# Reading a nanobody interface, one replacement at a time

The starting design is a 117-residue nanobody modelled against a helical face of its target, 5-carboxymethyl-2-hydroxymuconate isomerase from Pseudomonadota. Every structure and binding effect here is computed, and none is measured.

Target sequence: MPHLVLEYTANLLPEFEPAQALHRMNTVLLASGEFIPDHIKSRAVRLDDFLVGDAAPGGFLHARLHLRAGRSAETKQDLAEGLVAALRSCVMSSPVLPVQITAESRDMDQAYAKAIVQS

Starting binder: QLQLVESGGGLVQAGGSMRLSCAASGSGNTYAMGWHRQAPGKQRELVAAIVVEETFYDDSVKGRFTISRDNTKNTVYLQMNSLKVEDTAVYYCARLSVADLGIADYWGQGTQVTVSS

Computed backbone of the complex, before any changes:
Amino acid sequence: MPHLVLEYTANLLPEFEPAQALHRMNTVLLASGEFIPDHIKSRAVRLDDFLVGDAAPGGFLHARLHLRAGRSAETKQDLAEGLVAALRSCVMSSPVLPVQITAESRDMDQAYAKAIVQS
Amino acid sequence: QLQLVESGGGLVQAGGSMRLSCAASGSGNTYAMGWHRQAPGKQRELVAAIVVEETFYDDSVKGRFTISRDNTKNTVYLQMNSLKVEDTAVYYCARLSVADLGIADYWGQGTQVTVSS
Repeated sequence: MPHLVLEYTANLLPEFEPAQALHRMNTVLLASGEFIPDHIKSRAVRLDDFLVGDAAPGGFLHARLHLRAGRSAETKQDLAEGLVAALRSCVMSSPVLPVQITAESRDMDQAYAKAIVQS
Repeated sequence: QLQLVESGGGLVQAGGSMRLSCAASGSGNTYAMGWHRQAPGKQRELVAAIVVEETFYDDSVKGRFTISRDNTKNTVYLQMNSLKVEDTAVYYCARLSVADLGIADYWGQGTQVTVSS
């Protein structure tokens, strides 16, 4: 654990590269010193159906980091800021469409299970 | 609290080179860092930014200035080449807002760069 979910609107393609974004977000998470590399599981979800406000032009990127409880509010805020910075770095300085970028750090419930199956 | 200390400024001849350094210390992240400058009688303007791994430059300095960082030293650099008299300004290191790289959350005290003809 942690689990990272990136949601991105399809209208950002092809300029936005989800694989690059996952890599940069994982780099930020590793640099934080909060996680063991093999524990980070990251995925990107393409949104074909989405709405920004009342049909405003543009798209969005949203990262959700699920982690075990116990970190300070300051640490969780810093992680969220790092994820936004990673995603911001994946967007052209003058994008064709406006892009809203958000992230959150969320504590998972204490009820959590993990198994590792060795090869 | 995040603290930023610039060094490396001074006097240089037009066509010369100079490297500015910004050491970050204290509490706070440095995911988005950059350099602003303020020429006499002008407003502070963003010159260069580095956000995680990506760099951004004002058009007036593209190809002449390079921003970089050393995460092991928590230090950001601005390499300035082919300097012009109009590059004369106080240069400020800043922690930038990722929403608007032209806005800074924390500032250094600034270092004077003077380019003589």

Numbering runs sequentially along each chain, without an antibody scheme. In the binder's first binding loop, CDR1, Asn29 and Tyr31 meet the target's acidic Asp78 and Glu81. In CDR2, Val51 and Val52 flank target Ala85, while Glu53 and Glu54 form salt bridges with target Arg24. Val98 of CDR3 rests against target Ala85 and Arg88.

Each trial is compared with the best design so far, and a replacement is kept only if predicted binding improves.

## Leu101 to Phe

Leu101, in CDR3, only grazes target Arg88. Would the binder bind better or worse with phenylalanine here?

Worse, the prediction says. No reliable pose emerges, so contacts cannot explain why.

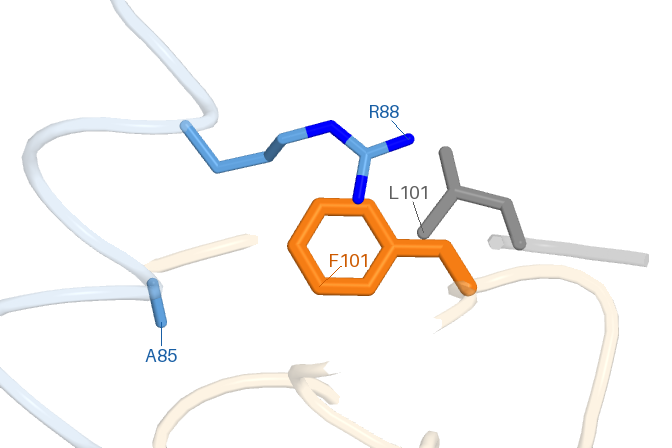
Leu101 to Phe near target Ala85 and Arg88, with the old side chain gray, the new one orange and target residues blue. Only one of the repeated predictions is pictured each time, with dashes for its possible hydrogen bonds; the description keeps to bonds found in a majority of the models.

## Glu54 to Asp

Binder Glu54 pairs with target Arg24 and lies against Ser89. What would you expect the shorter aspartate to do to binding, if anything?

Probably weaken it, by the calculation, which leaves the pose uncertain. Aspartate keeps the charge but holds it nearer the backbone, where it may be harder to accommodate.

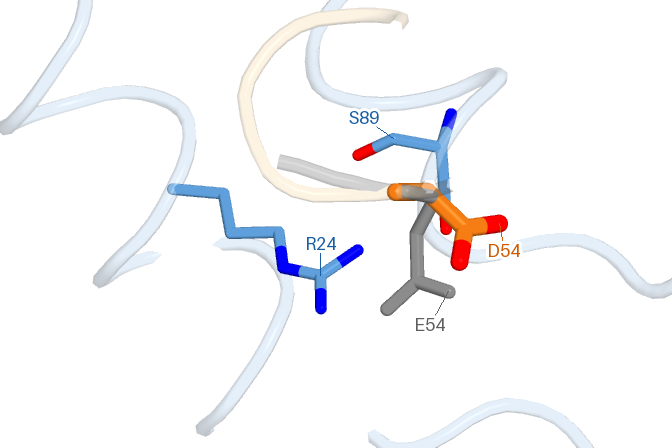
Glu54 to Asp beside target Arg24 and Ser89.

## Val98 to Asp

Binder Val98 touches target Ala85 and Arg88, with a backbone hydrogen bond to the latter. Is binding lost with aspartate here?

Yes, predicted binding declines sharply, and no dependable pose remains. Burying a charge against Ala85 probably costs more than the nearby arginine repays.

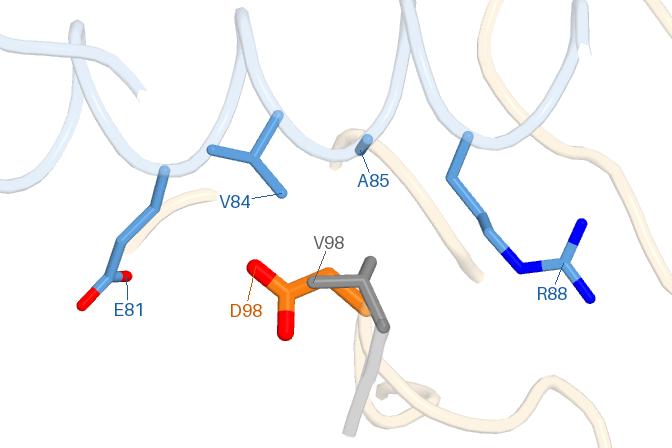
Val98 to Asp with target Glu81, Val84, Ala85 and Arg88.

## Asn29 to Arg

Binder Asn29 hydrogen-bonds to target Asp78 and Glu81. Would the arginine variant be a stronger or a weaker candidate?

Far weaker, it seems from the model, which cannot place it confidently. Although its charge complements the acids, arginine may be too long to reproduce the compact amide's bonds.

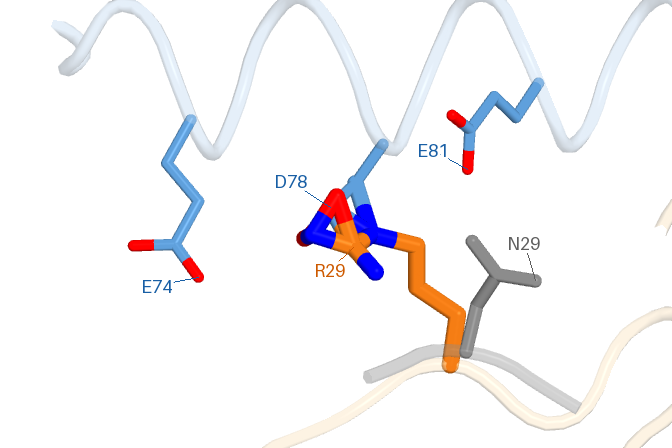
Asn29 to Arg near target Glu74, Asp78 and Glu81.

## Tyr31 to Asn

Binder Tyr31 spreads over target Val28, Asp78, Glu81, Gly82 and Ala85, and hydrogen-bonds to Asp78. Can you tell whether asparagine improves or worsens binding?

It greatly worsens predicted binding, leaving no trustworthy pose. Glycine has no side chain, so Gly82 probably offers a hollow that a ring covers and asparagine cannot.

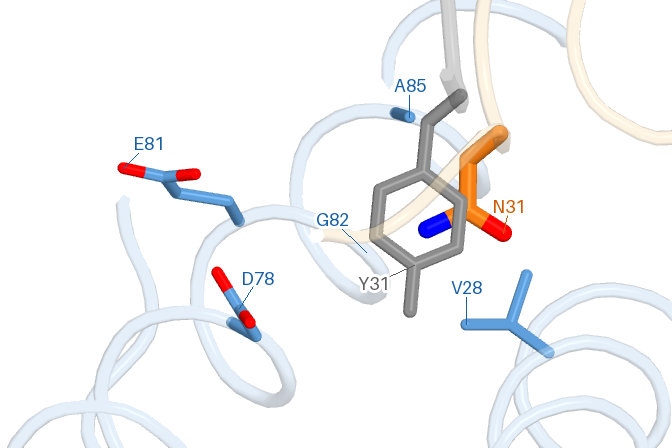
Tyr31 to Asn among target Val28, Asp78, Glu81, Gly82 and Ala85.

## Val52 to Trp

Binder Val52 nestles against target Val28, Ala85 and Ala86. Would binding be better or worse with tryptophan?

Much worse, as computed, with no settled pose. These small nonpolar side chains probably fit closely already, leaving no room for a double ring.

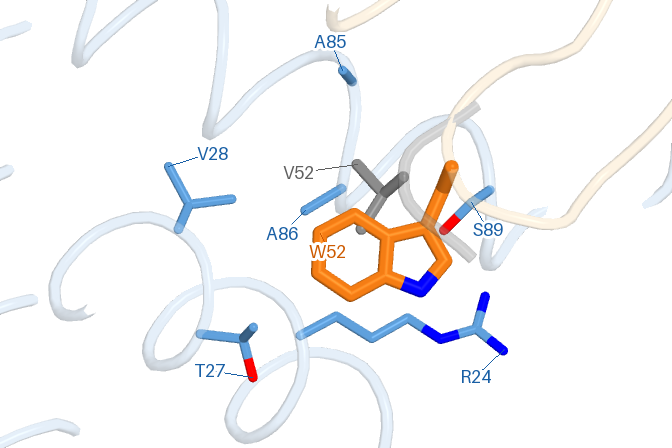
Val52 to Trp amid target residues including Val28, Ala85 and Ala86.

## Val51 to Phe

Binder Val51 sits against target Ala85 and Ser89. What might phenylalanine do to the strength of binding?

It is expected to weaken it greatly. The pose is unresolved, but a bulky ring could prop CDR2 away from the helix.

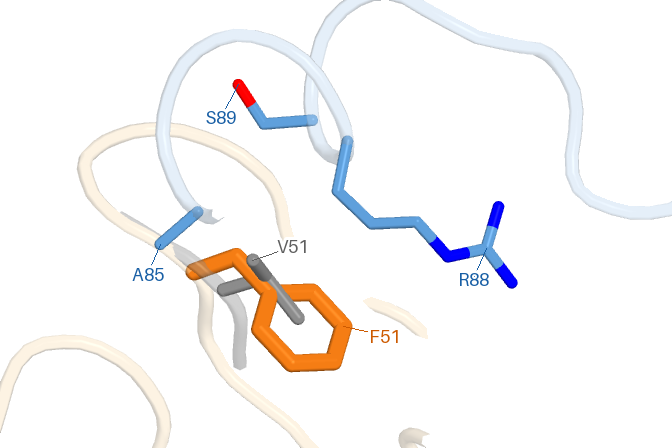
Val51 to Phe beside target Ala85, Arg88 and Ser89.

## Glu54 to Ala

The best design so far is still the original, whose Glu54 forms a salt bridge with target Arg24 and touches Ser89. Is binding lost with alanine?

No, predicted binding increases, and Ala54 is carried forward. It contacts target Ser89 and Met92, a loop residue. Binder Leu101 now also reaches Met92, and binder Glu53 meets target Thr27. A small nonpolar group appears to suit this spot better than either acid, perhaps because Glu53 already partners Arg24.

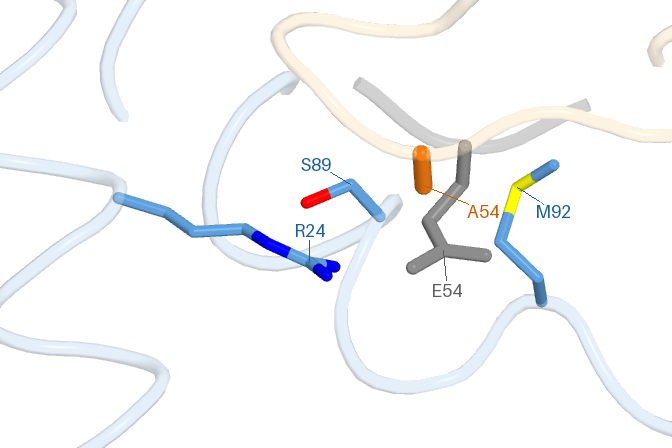
Glu54 to Ala with target Arg24, Ser89 and Met92.

## Leu101 to Phe, with Ala54

Binder Leu101 now leans on target Met92. Would phenylalanine make a stronger or a weaker candidate in this setting?

Weaker, the model suggests. The ring touches Arg88 and Met92, but binder Ala54 loses Met92, and binder Val98 trades packing against target Arg88 for Val84. The ring may gain its place at its neighbours' expense.

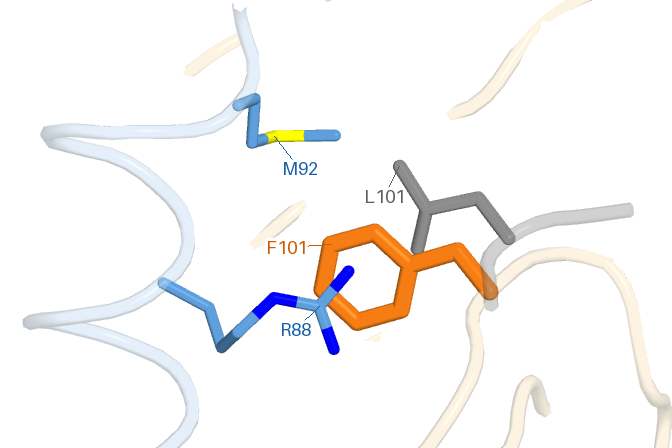
Leu101 to Phe beside target Arg88 and Met92.

## Asn29 to Asp

Binder Asn29 bonds to target Asp78 and Glu81 through hydrogen bonds. Does the similarly shaped aspartate improve or worsen binding?

It worsens predicted binding severely. Its negative charge lies close to Glu81, while binder Tyr31 loses its hold on Asp78 and binder Val51 leaves target Ala85. Repulsion and the loss of a hydrogen-bond donor are the likely causes.

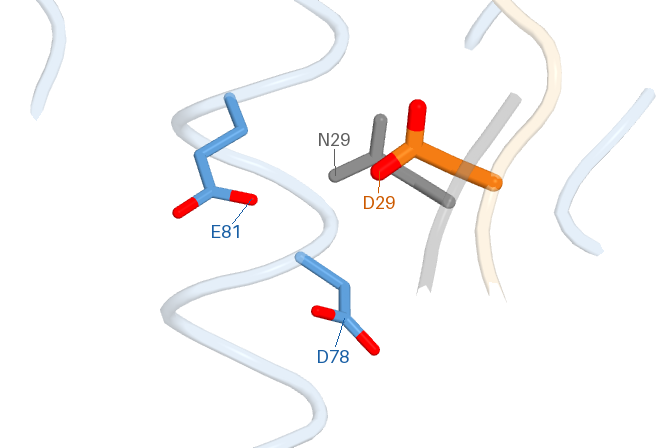
Asn29 to Asp facing target Asp78 and Glu81.

## Tyr31 to Ser

Binder Tyr31 covers the patch around target Gly82, now hydrogen-bonding to both the side chain and backbone of Asp78. Would the binder do better or worse with serine, which also carries a hydroxyl?

Far worse, in the prediction. Serine merely brushes target Val28, Gly82 and Ala85. Other contacts shift, with binder Asn29 losing target Glu81 and binder Glu53 exchanging target Thr27 for His23. A hydroxyl apparently achieves little without the ring's reach and surface.

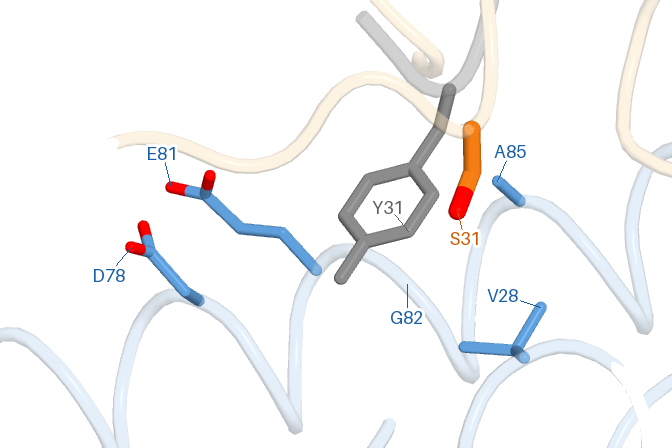
Tyr31 to Ser with target Val28, Asp78, Glu81, Gly82 and Ala85.

## Tyr31 to His

Binder Tyr31 reaches across target Gly82 and Ala85 to Val28, Asp78 and Glu81. What would you expect from histidine's smaller ring?

Much weaker binding is predicted. Histidine keeps only Gly82 and Ala85, and binder Val51, Ala54 and Leu101 all lose target Met92. New contacts elsewhere, with target His23 and Val84, do not appear to compensate. Aromatic character alone seems insufficient.

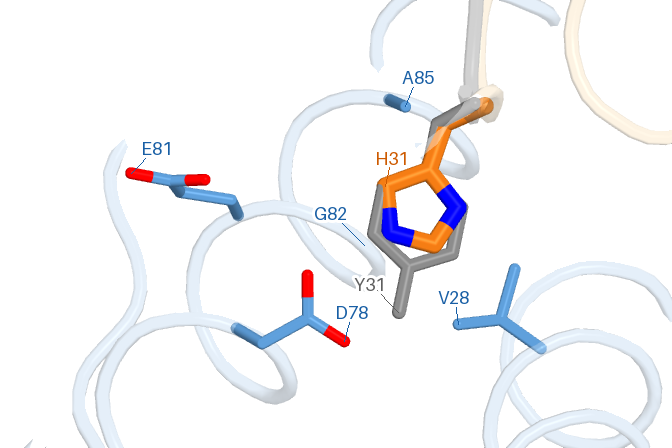
Tyr31 to His near target Val28, Asp78, Glu81, Gly82 and Ala85.

## Leu101 to Ser

Binder Leu101 makes a nonpolar contact with target Met92. Is binding lost with serine?

Yes, computed binding falls steeply. Serine only skims target Arg88, binder Val51 and Ala54 lose Met92, and binder Val98 loses its packing against Arg88. Leucine probably helps hold together a hydrophobic cluster around the methionine.

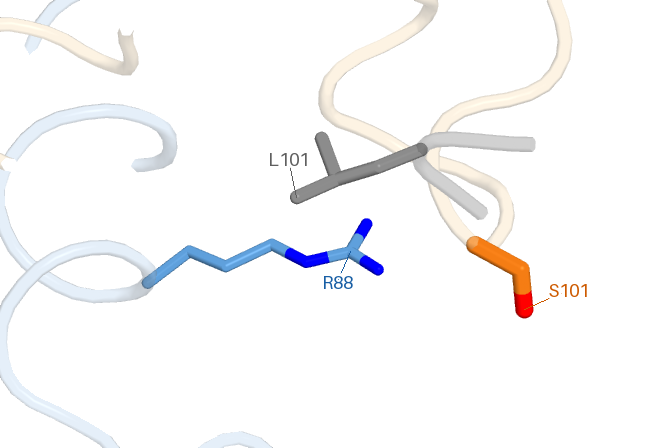
Leu101 to Ser near target Arg88, with the old binder laid onto the new pose.

## Tyr31 to Gly

Binder Tyr31 lies over target Gly82 and its neighbours while bonding to Asp78. Would a glycine variant be a stronger or a weaker candidate?

Far weaker, as modelled, with no convincing pose. As with the other replacements here, losing tyrosine's broad surface and far-reaching hydroxyl is the likely reason.

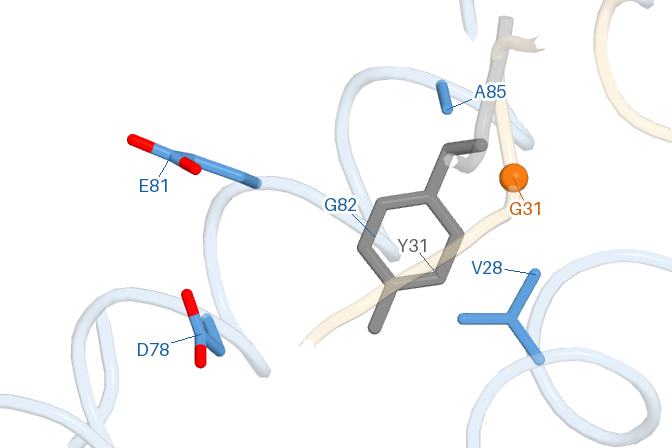
Tyr31 to Gly among target Val28, Asp78, Glu81, Gly82 and Ala85.

## Phe56 to Leu

Binder Phe56, in CDR2, makes only glancing contact with target Met92. Can you tell whether leucine improves or worsens binding?

It improves predicted binding, so Leu56 joins Ala54 in the best design so far. Leucine touches Met92 just as lightly, and the contacts do not explain the gain.

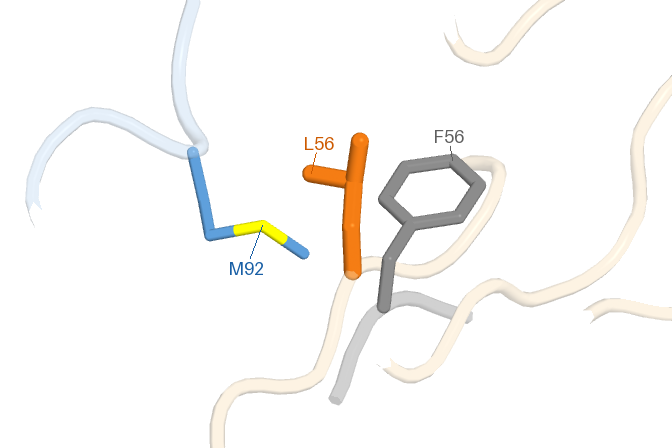
Phe56 to Leu beside target Met92.

## Leu101 to Phe, with Ala54 and Leu56

Binder Leu101 now rests against both Arg88 and Met92 of the target. Would binding be better or worse with phenylalanine?

Better, the calculation indicates, and Phe101 is kept. It holds both contacts, although binder Val98 loses its packing against Arg88. This setting differs from the previous phenylalanine trial at this position only by Leu56, so the benefit appears to depend on that replacement. Perhaps the smaller residue leaves room for a ring near Met92.

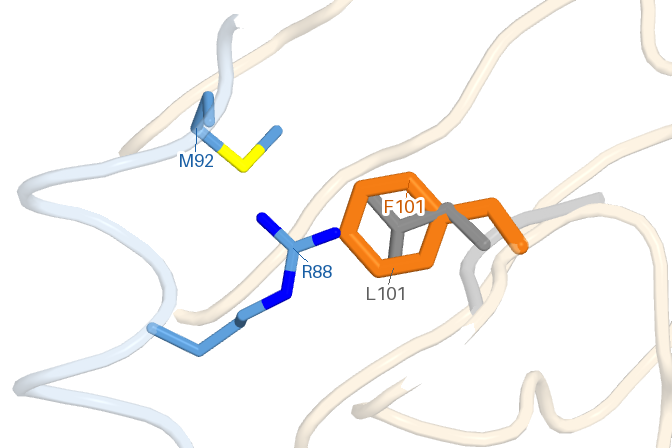
Leu101 to Phe with target Arg88 and Met92.

## Phe101 to Tyr

Binder Phe101 lies against target Arg88 and Met92. What would you expect tyrosine's added hydroxyl to do, if anything?

Probably weaken binding, according to the model, so Phe101 stays. Tyrosine keeps Arg88 but loses Met92, as do binder Val51 and Ala54, while binder Val52 and Glu53 gain contact with target Thr27. The polar tip may unsettle the hydrophobic cluster.

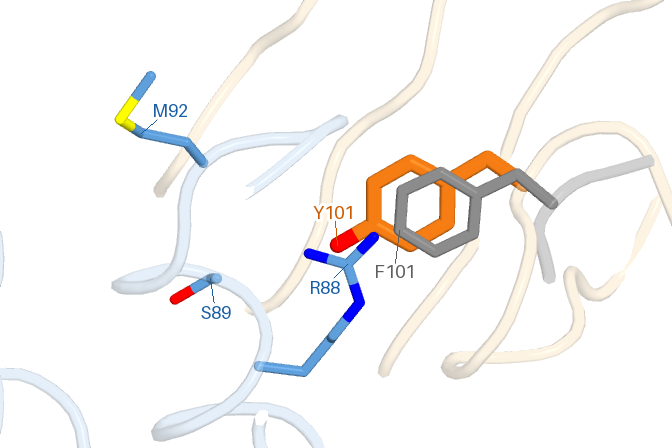
Phe101 to Tyr near target Arg88, Ser89 and Met92.

## The design with Ala54, Leu56 and Phe101

The best design overall carries Glu54 to Ala, Phe56 to Leu and Leu101 to Phe. It is predicted to bind far better than the starting design, with a confidently modelled interface.

Final binder: QLQLVESGGGLVQAGGSMRLSCAASGSGNTYAMGWHRQAPGKQRELVAAIVVEATLYDDSVKGRFTISRDNTKNTVYLQMNSLKVEDTAVYYCARLSVADFGIADYWGQGTQVTVSS

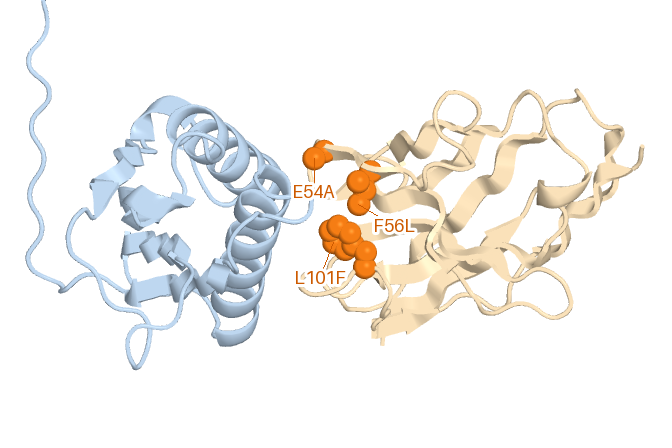
The whole final complex, with the target pale blue, the binder pale orange and side chains that differ from the start as orange spheres.

## What this target wants

At the target's acidic Asp78 and Glu81, the predictions favor a compact, neutral hydrogen-bond donor, binder Asn29, alongside Tyr31, whose ring covers target Gly82. Around target Ala85 they favor modest nonpolar side chains, the binder's valines at 51, 52 and 98. Binder Glu53 retains the salt bridge to target Arg24, though no trial tests it.

Near target Met92, the predictions favor a hydrophobic group of binder residues: alanine at 54, leucine at 56 and phenylalanine at 101, with that ring helping only once Leu56 is present. They argue against bulky rings at 51 and 52, acids at 29, 54 and 98, arginine at 29, smaller substitutes for Tyr31, and hydroxyl-bearing side chains at 101.